Antibody Fv variants against the molybdopterin synthase sulfur carrier subunit

Target, the molybdopterin synthase sulfur carrier subunit from Mortierellaceae: MTQHFKVLYFASAKDASKTDGDKFEWSDNINAEALTKLLLERHPDLAPILKISMFAVNMEYMDQDNSWTVQPGDEVAIIPPVSGG

Starting Fv, with heavy and light chains each numbered sequentially: VH: EVQLVQSGAEVKKPGASVKVSCKASGYTFTKHSIHWVRQAPGQGLEWIGGIYILIGETKYRQKFQGRVTMTADTSTSTVYMELSSLRSEDTAVYYCARDTRFYHGGETYRTIGVWGQGTLVTVSS VL: DVQVTQSPSSLSASVGDRVTITCRSSQSIDDPYSFNELSWYLHKPGKAPQLLIYEVSNRASGVPDRFSGSGSGTDFTLTISSLQPEDFATYYCMQKDLITYTFGQGTKVEIK

Backbone model:
């Protein structure tokens, strides 16, 4: 049974990916590093954006480390810093 | 109990703007998105746009881009929708609505699940 | 822009009838991440809309089991197995495409 998760792109991440979001097949142990690799495989132009972006999972900001993993059905938001802020 | 309570009815002239409020209670305001949906007399439901409260980002139906602005005030748990350059076609009941998470088959889903009571906006000369 | 078309626009039925409403998306999103997030809503005059079915076939809490949903791809169906007096209303399908929402034009179910 194939499970999925979603990624939402905002601001410059939307511009770089040219889409509002993606759907990915879920697998066990997708941490921030693994997620970053998946995102770059799909959208190489995200590379500079991801360096300065935060992740939010289900509208909660996540630590900037590998302590958390994506779960089935999660919505992961890519949130670059806002210009002017 | 989750509630969305909207401001009262408005009467406006063409060319004016209207700002409708939607006060949320009974849940963690920043963990959900708020959407606006309208129904003109004799017409169906029409999604206008939504706001992701935590991050302050919005998405609008292309038809409304440039005329609609959605904002949130986290200190009062209130969302606002402002529609400018009003026309008679904008006469409608405007609803705010919150997304809701649902669990089924080991997956989670989100869709609109909680609605405000509606606000009638009438645009006439 | 995705368009969602319901059929029929209206129907007349008697209590106890089986009612079927269909919903068709104008075009599948040409995106490897295409996703059918389709919901059904009930709307009565003077009241807020009410969610009936989420993600094609799952009943929302408190929705009677006479309501069922099915479908895939671009074609979806809401079925009311035995119409009750409280079911006379307008029904909408709604397609969510990640962060955007599109309602069908509605199907008015009237008492015969």
């Amino acid at each position: 049974m194939t499970q999925h998760f979603k990624v939402l792109y905002f601001a410059s991440a939307k511009d770089a990916s040219k889409t509002d979001g993606d759907k990915f097949e879920w697998s066990d142990n997708i941490n921030a590093e693994a997620l970053t690799k998946l995102l770059l495989e799909r959208h190489p132009d995200l590379a500079p954006i991801l360096k300065i972006s935060m992740f939010a999972v289900n509208m909660e900001y996540m630590d900037q480390d590998n302590s958390w993993t994506v779960q089935p059905g999660d919505e992961v938001a890519i949130i670059p810093p806002v210009s002017g802020g | 109990e989750v509630q969305l309570v909207q401001s009262g009815a408005e009467v406006k002239k063409p060319g004016a703007s209207v700002k409708v409020s939607c006060k949320a209670s009974g849940y963690t305001f920043t963990k959900h998105s708020i959407h606006w949906v309208r129904q003109a007399p004799g017409q169906g439901l029409e999604w206008i746009g939504g706001i992701y409260i935590l991050i302050g980002e919005t998405k609008y139906r292309q038809k409304f881009q440039g005329r609609v602005t959605m904002t949130a005030d986290t200190s009062t748990s209130t969302v606002y929708m402002e529609l400018s350059s009003l026309r008679s076609e904008d006469t409608a009941v405007y609803y705010c609505a919150r997304d809701t998470r649902f669990y089924h088959g080991g997956e989670t889903y989100r869709t609109i699940g909680v609605w405000g009571q509606g606000t009638l906006v009438t645009v006439s000369s | 822009d995705v368009q969602v078309t319901q059929s029929p626009s209206s129907l007349s039925a008697s209590v106890g009838d089986r009612v079927t409403i269909t919903c068709r998306s104008s075009q599948s999103i040409d995106d490897p991440y295409s996703f059918n997030e389709l919901s059904w809503y009930l709307h009565k005059p003077g009241k807020a809309p009410q969610l009936l079915i989420y993600e094609v076939s799952n009943r929302a809490s408190g929705v009677p089991d006479r309501f069922s949903g099915s479908g895939s791809g671009t074609d979806f169906t809401l079925t009311i197995s035995s119409l009750q007096p409280e079911d006379f209303a307008t029904y909408y399908c709604m397609q969510k495409d990640l962060i955007t929402y599109t309602f069908g034009q509605g199907t008015k179910v009237e008492i015969k």

All structures and changes in binding here are predictions, not measurements.

How would predicted binding shift with heavy I55W and heavy T108L? It would probably not shift, so the starting design remains the parent sequence. Heavy Trp55 keeps isoleucine's contacts with target Phe10 and Ile79 and adds Met59 and Ala77. Heavy Leu108 makes a backbone hydrogen bond to target Pro72, which threonine only grazes. The extra contacts bring no evident gain.

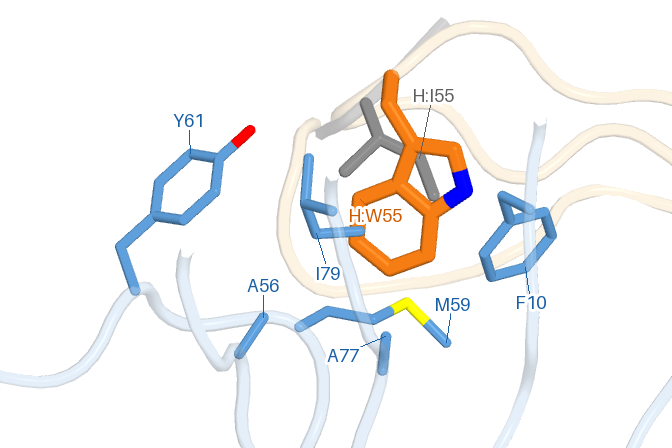
Heavy I55W near target Phe10, Met59, Ala77 and Ile79, with the old side chain gray, the new one orange and target residues blue. Dashes in these pictures mark polar contacts in a single prediction; some don't hold up in repeat predictions, and the text doesn't count them.

Would heavy L54N with light D31G be expected to raise or lower binding? Lower it, most likely. Heavy Leu54 lies against target Met59 and Tyr61, whereas asparagine bonds to the Met59 backbone and loses Tyr61. Light position 31 hardly meets the target either way, so lost hydrophobic contact is the likelier cause.

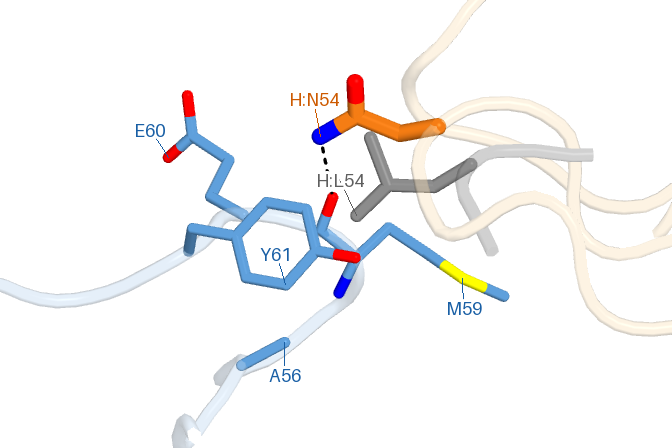
Heavy L54N near target Met59, Glu60 and Tyr61.

Could heavy E57R give the binder a tighter hold? No, a looser hold is predicted. Both side chains rest on target Phe10, so the contacts do not explain the loss. Added positive charge may be unwelcome in the region of target Lys14.

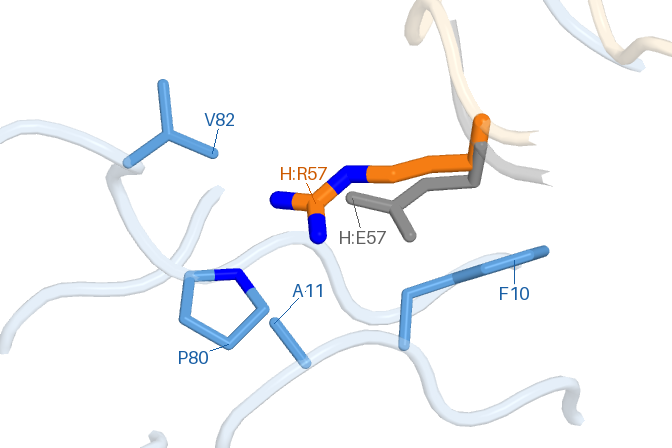
Heavy E57R near target Phe10 and Ala11.

How would modelled binding respond to heavy Y52V? It would probably strengthen, and this variant becomes the parent sequence. Valine keeps tyrosine's contact with target Met59 but gives up Phe10. Heavy Glu57 gains a hydrogen bond to the backbone of target Ala11 and a salt bridge with Lys14, while heavy Lys59 loses its bridge to target Asp20. In this sequence, the smaller residue may let the loop settle better.

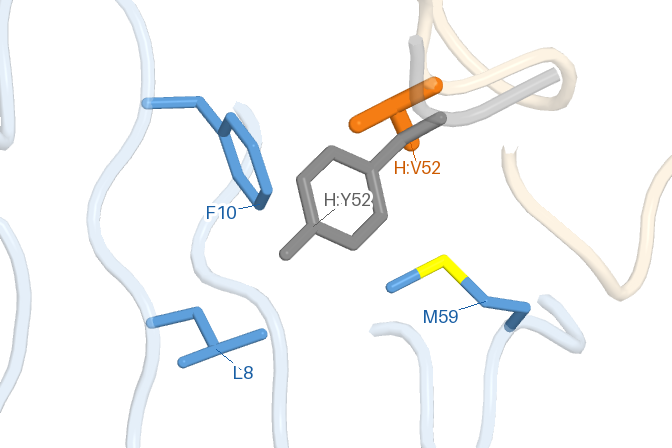
Heavy Y52V near target Leu8, Phe10 and Met59.

Relative to the parent sequence, would heavy E107R and heavy R110H be expected to raise or lower binding? Raise it, most likely, and both carry forward. Heavy position 107 moves from brushing target Thr2 and His4 to resting on Pro72. Heavy His110 loses arginine's salt bridge to target Glu75 but still touches it, and bonds to the Gly73 backbone. The pose shifts, and heavy Arg101 gains a hydrogen bond to the backbone of target Asn58. Neither mutation can be credited alone.

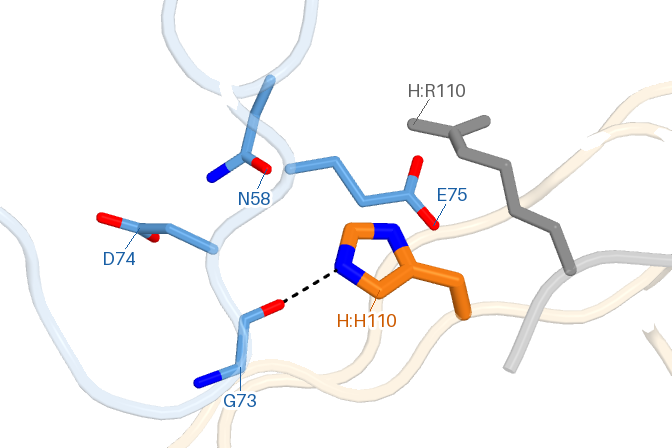
Heavy R110H near target Asn58, Gly73 and Glu75.

Could heavy R107K with light F35D tighten the hold? Yes, a tighter hold is predicted, and both join the parent sequence. Heavy Lys107 keeps target Pro72 and adds Gly73. Light Asp35 trades phenylalanine's contacts with target Lys6 and Gly21 through Lys23 for a salt bridge to Lys6, while light Tyr33 takes up target Lys23. Charge pairing plausibly helps, though this round does not isolate it.

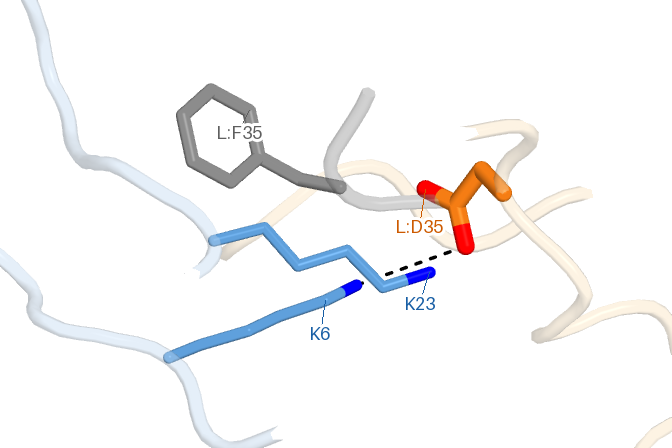
Light F35D near target Lys6 and Lys23, with the old binder laid onto the new pose.

What would heavy R101W and heavy T108I do to predicted binding? It would likely weaken greatly. Heavy Trp101 loses arginine's grip on target Asn58, and heavy Ile108 lacks threonine's backbone bond to target Pro72. Losing two attachments together may unseat this loop, CDR-H3.

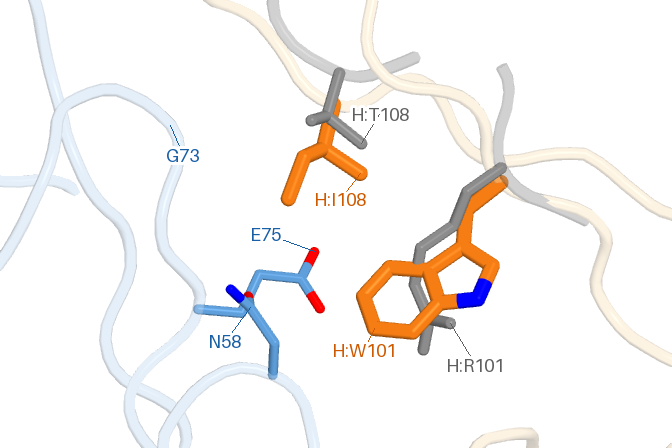
Heavy R101W and T108I near target Asn58, Gly73 and Glu75, with the old binder laid onto the new pose.

Is heavy E57A with heavy R101P predicted to raise or lower binding? Lower it, most likely. Heavy Ala57 still touches target Phe10 but loses the bonds to Ala11 and Lys14. Heavy Pro101 stays against target Asn58 without hydrogen bonding to it. Touch alone seems a poor substitute for these polar links.

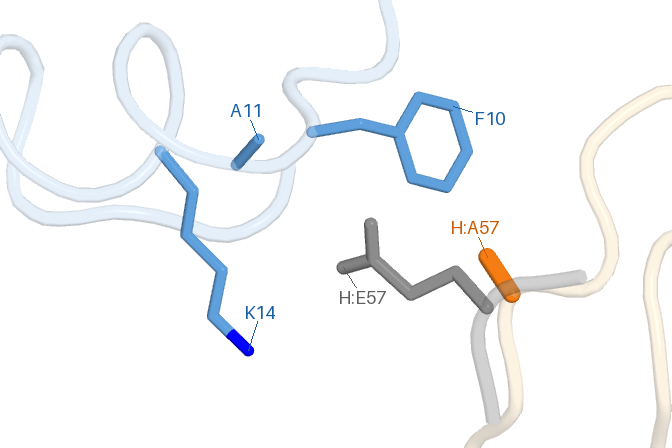
Heavy E57A near target Phe10, Ala11 and Lys14.

Could heavy E57Q and light I99A give a tighter hold? No, the modelled hold is far looser. The pose shifts, and neutral heavy Gln57 touches target Phe10 and Met59 without bonding to Ala11 or Lys14. Light Ala99 meets target Asn58 and Met59 instead of Leu8. The lost charge and the shorter hydrophobic side chain could both contribute.

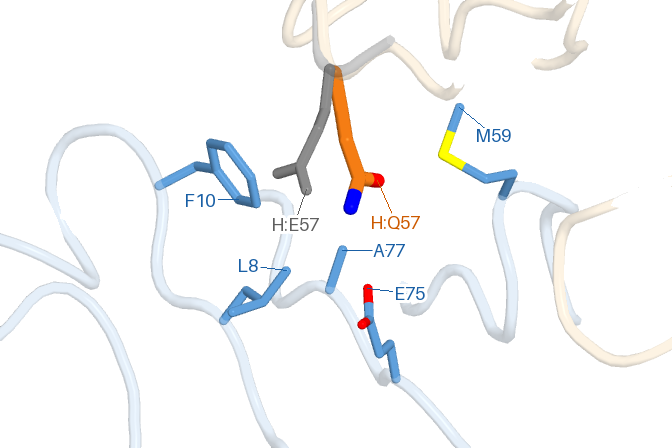
Heavy E57Q near target Leu8, Phe10 and Met59, with the old binder laid onto the new pose.

How would computed binding shift with heavy F29I and heavy G105D? Probably not at all, and neither is kept. Neither position steadily contacts the target before or after. Light Asp31 and Asp97 gain salt bridges to target Lys23, without apparent benefit.

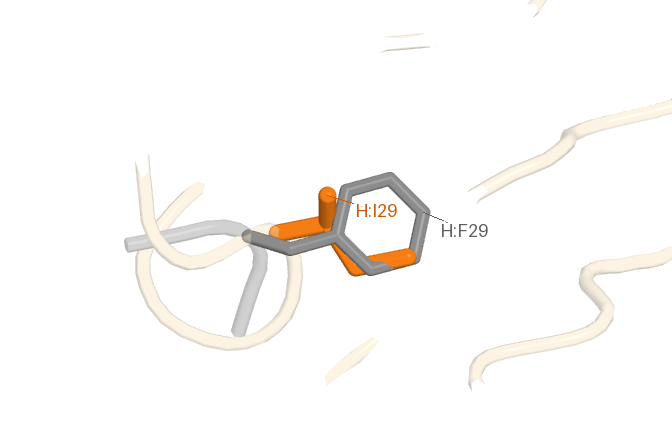
Heavy F29I, with no target residue close enough to draw.

Relative to the parent sequence, would heavy R101N and heavy H110R be expected to raise or lower binding? Lower it, most likely. The shorter heavy Asn101 only grazes target Asn58. Heavy Arg110 touches target Glu75 without a salt bridge and loses histidine's bond to Gly73. The missing hydrogen bonds to the target backbone may account for the decline.

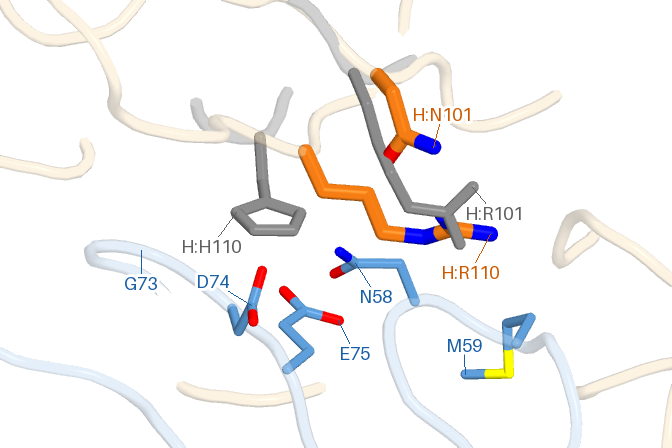
Heavy R101N and H110R near target Asn58, Gly73 and Glu75.

Could heavy R101H with light E37R tighten the hold? No, it is expected to loosen sharply. Heavy His101 touches target Asn58 but loses the hydrogen bond. Light Arg37 gains a salt bridge with target Glu75, yet puts positive charge beside Lys6, glutamate's former partner. That repulsion and the lost bonds may outweigh the new pairing.

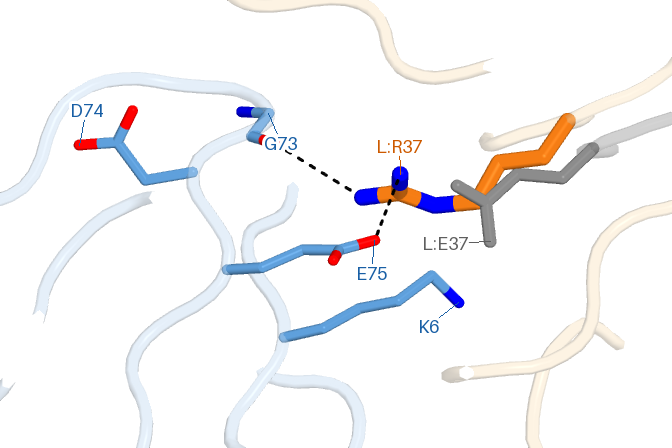
Light E37R near target Lys6, Gly73 and Glu75.

How would predicted binding change with heavy T30L and light Y33N? It would likely become much weaker. Heavy position 30 only skims target Met59 in either form. Light Tyr33 lies against target His4 and Lys23, while asparagine makes no lasting contact, making the missing ring the likelier cause.

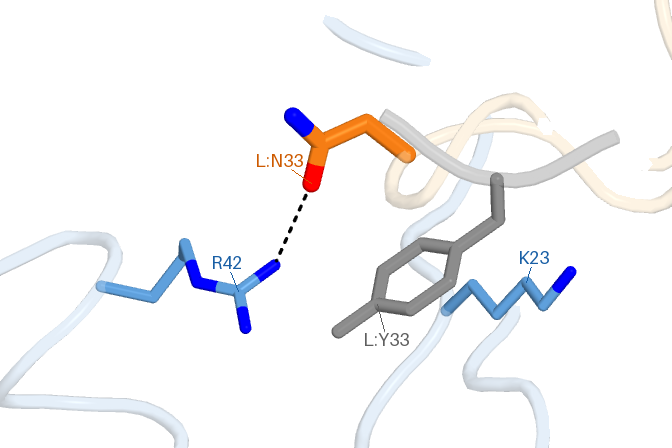
Light Y33N near target Lys23 and Arg42, with the old binder laid onto the new pose.

Are heavy E57Y and heavy T108L predicted to raise or lower binding? Most likely lower it by a wide margin. In the parent sequence, heavy Glu57 bonds to target Ala11 and Lys14, and heavy Thr108 to target Pro72. The variant cannot be placed reliably, so its contacts are unknown. Heavy T108L appears tolerated in the first round, which casts more suspicion on the tyrosine.

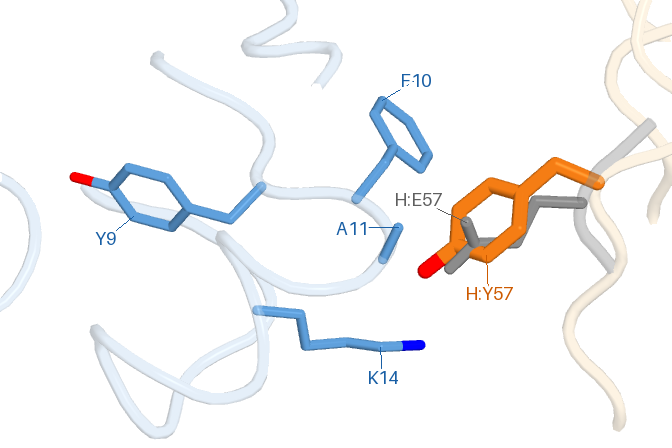
Heavy E57Y laid onto the earlier pose, near target Phe10, Ala11 and Lys14.

Could light D35R and light L98F give a tighter hold? No, a far looser one is predicted, with no trustworthy pose. Arginine reverses the charge that pairs with target Lys6, and phenylalanine may crowd the spot where leucine meets target Leu8, Asp20 and Gly21. Either could be responsible.

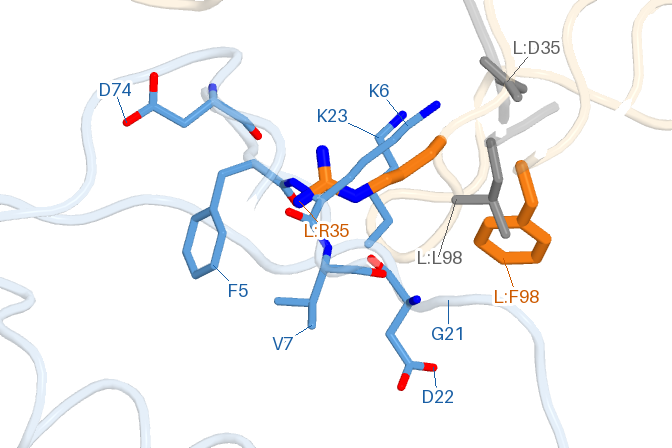
Light D35R and L98F laid onto the earlier pose, near target Lys6, Gly21 and Lys23.

How would modelled binding respond to heavy I55Y and heavy R101Q? It would likely weaken. Heavy Tyr55 adds target Ala56 and Ala77 to its Phe10 and Ile79 contacts, but heavy Gln101 scarcely reaches target Asn58, and heavy Glu57 loses both polar links. Broader packing apparently fails to make up for those losses.

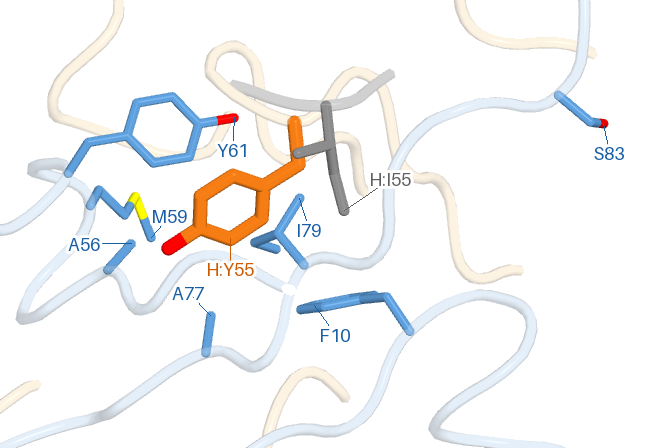
Heavy I55Y near target Phe10, Ala56, Ala77 and Ile79.

Would heavy V52Y be expected to raise or lower binding? Neither; it would likely leave predicted binding unchanged, so valine stays. Valine now touches target Phe10 and Met59, whereas tyrosine meets only Phe10, and heavy Glu57 loses its bonds to target Ala11 and Lys14. Valine's earlier advantage therefore seems to depend on the surrounding sequence, and those bonds are not always essential.

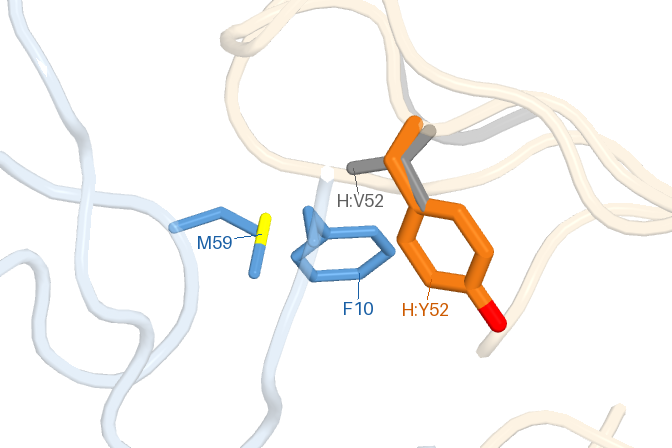
Heavy V52Y near target Phe10 and Met59.

Could heavy E57Y with light Y33L tighten the hold? No, the predicted hold is much looser. The mutations remove the acid facing target Lys14 and the ring against target His4 and Lys23. No dependable pose emerges to show new contacts, though both positions also feature in earlier losses.

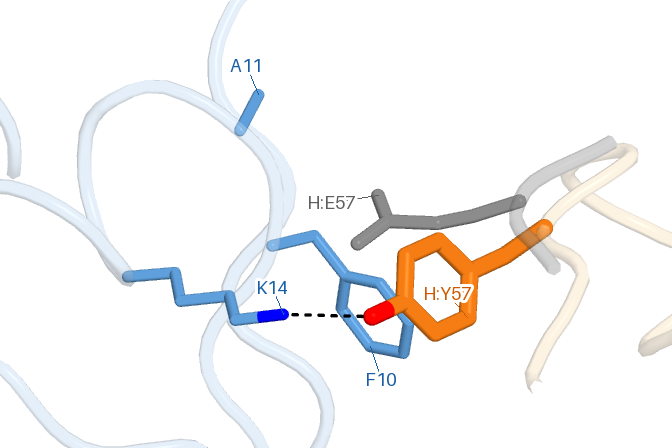
Heavy E57Y near target Phe10, Ala11 and Lys14.

The best design overall comes from round six and carries heavy Y52V, E107K and R110H with light F35D. Its interface is confidently modelled, and it is predicted to bind far better than the start.

Its sequence: VH: EVQLVQSGAEVKKPGASVKVSCKASGYTFTKHSIHWVRQAPGQGLEWIGGIVILIGETKYRQKFQGRVTMTADTSTSTVYMELSSLRSEDTAVYYCARDTRFYHGGKTYHTIGVWGQGTLVTVSS VL: DVQVTQSPSSLSASVGDRVTITCRSSQSIDDPYSDNELSWYLHKPGKAPQLLIYEVSNRASGVPDRFSGSGSGTDFTLTISSLQPEDFATYYCMQKDLITYTFGQGTKVEIK

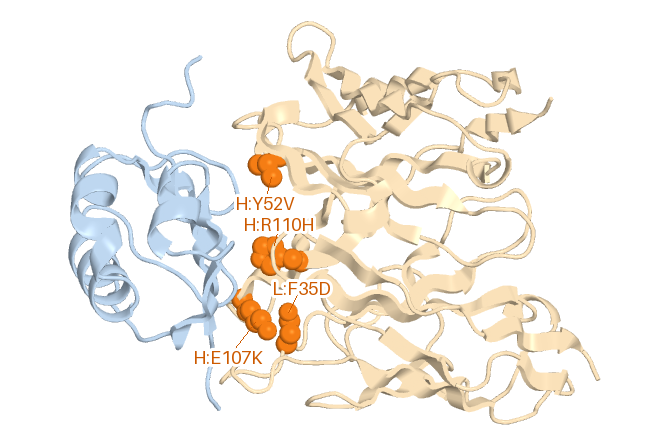
The final complex, with the target pale blue, the binder pale orange and side chains that differ from the start as orange spheres.

What does this target want from a binder? The predictions favor hydrophobic side chains at heavy 52, 54 and 55 against target Phe10, Met59, Tyr61 and Ile79, and at light 98 and 99 against target Leu8, with light Tyr33 over target His4 and Lys23. They favor acids at light 35 and 37 for target Lys6, and at heavy 57 near target Lys14. Lysines at heavy 31, heavy 59 and light 96 pair with target Glu60, Asp20 and Glu75, respectively, though no round varies them. Heavy Arg101, Thr108 and His110 bond to the target backbone at Asn58, Pro72 and Gly73, with heavy Lys107 packed alongside.

The predictions disfavor positive charge facing target Lys6 and replacement of heavy Glu57, heavy Arg101 or light Tyr33, and show no reward for extra bulk at heavy 55. Most of this evidence comes from paired mutations, so each position's share remains an inference.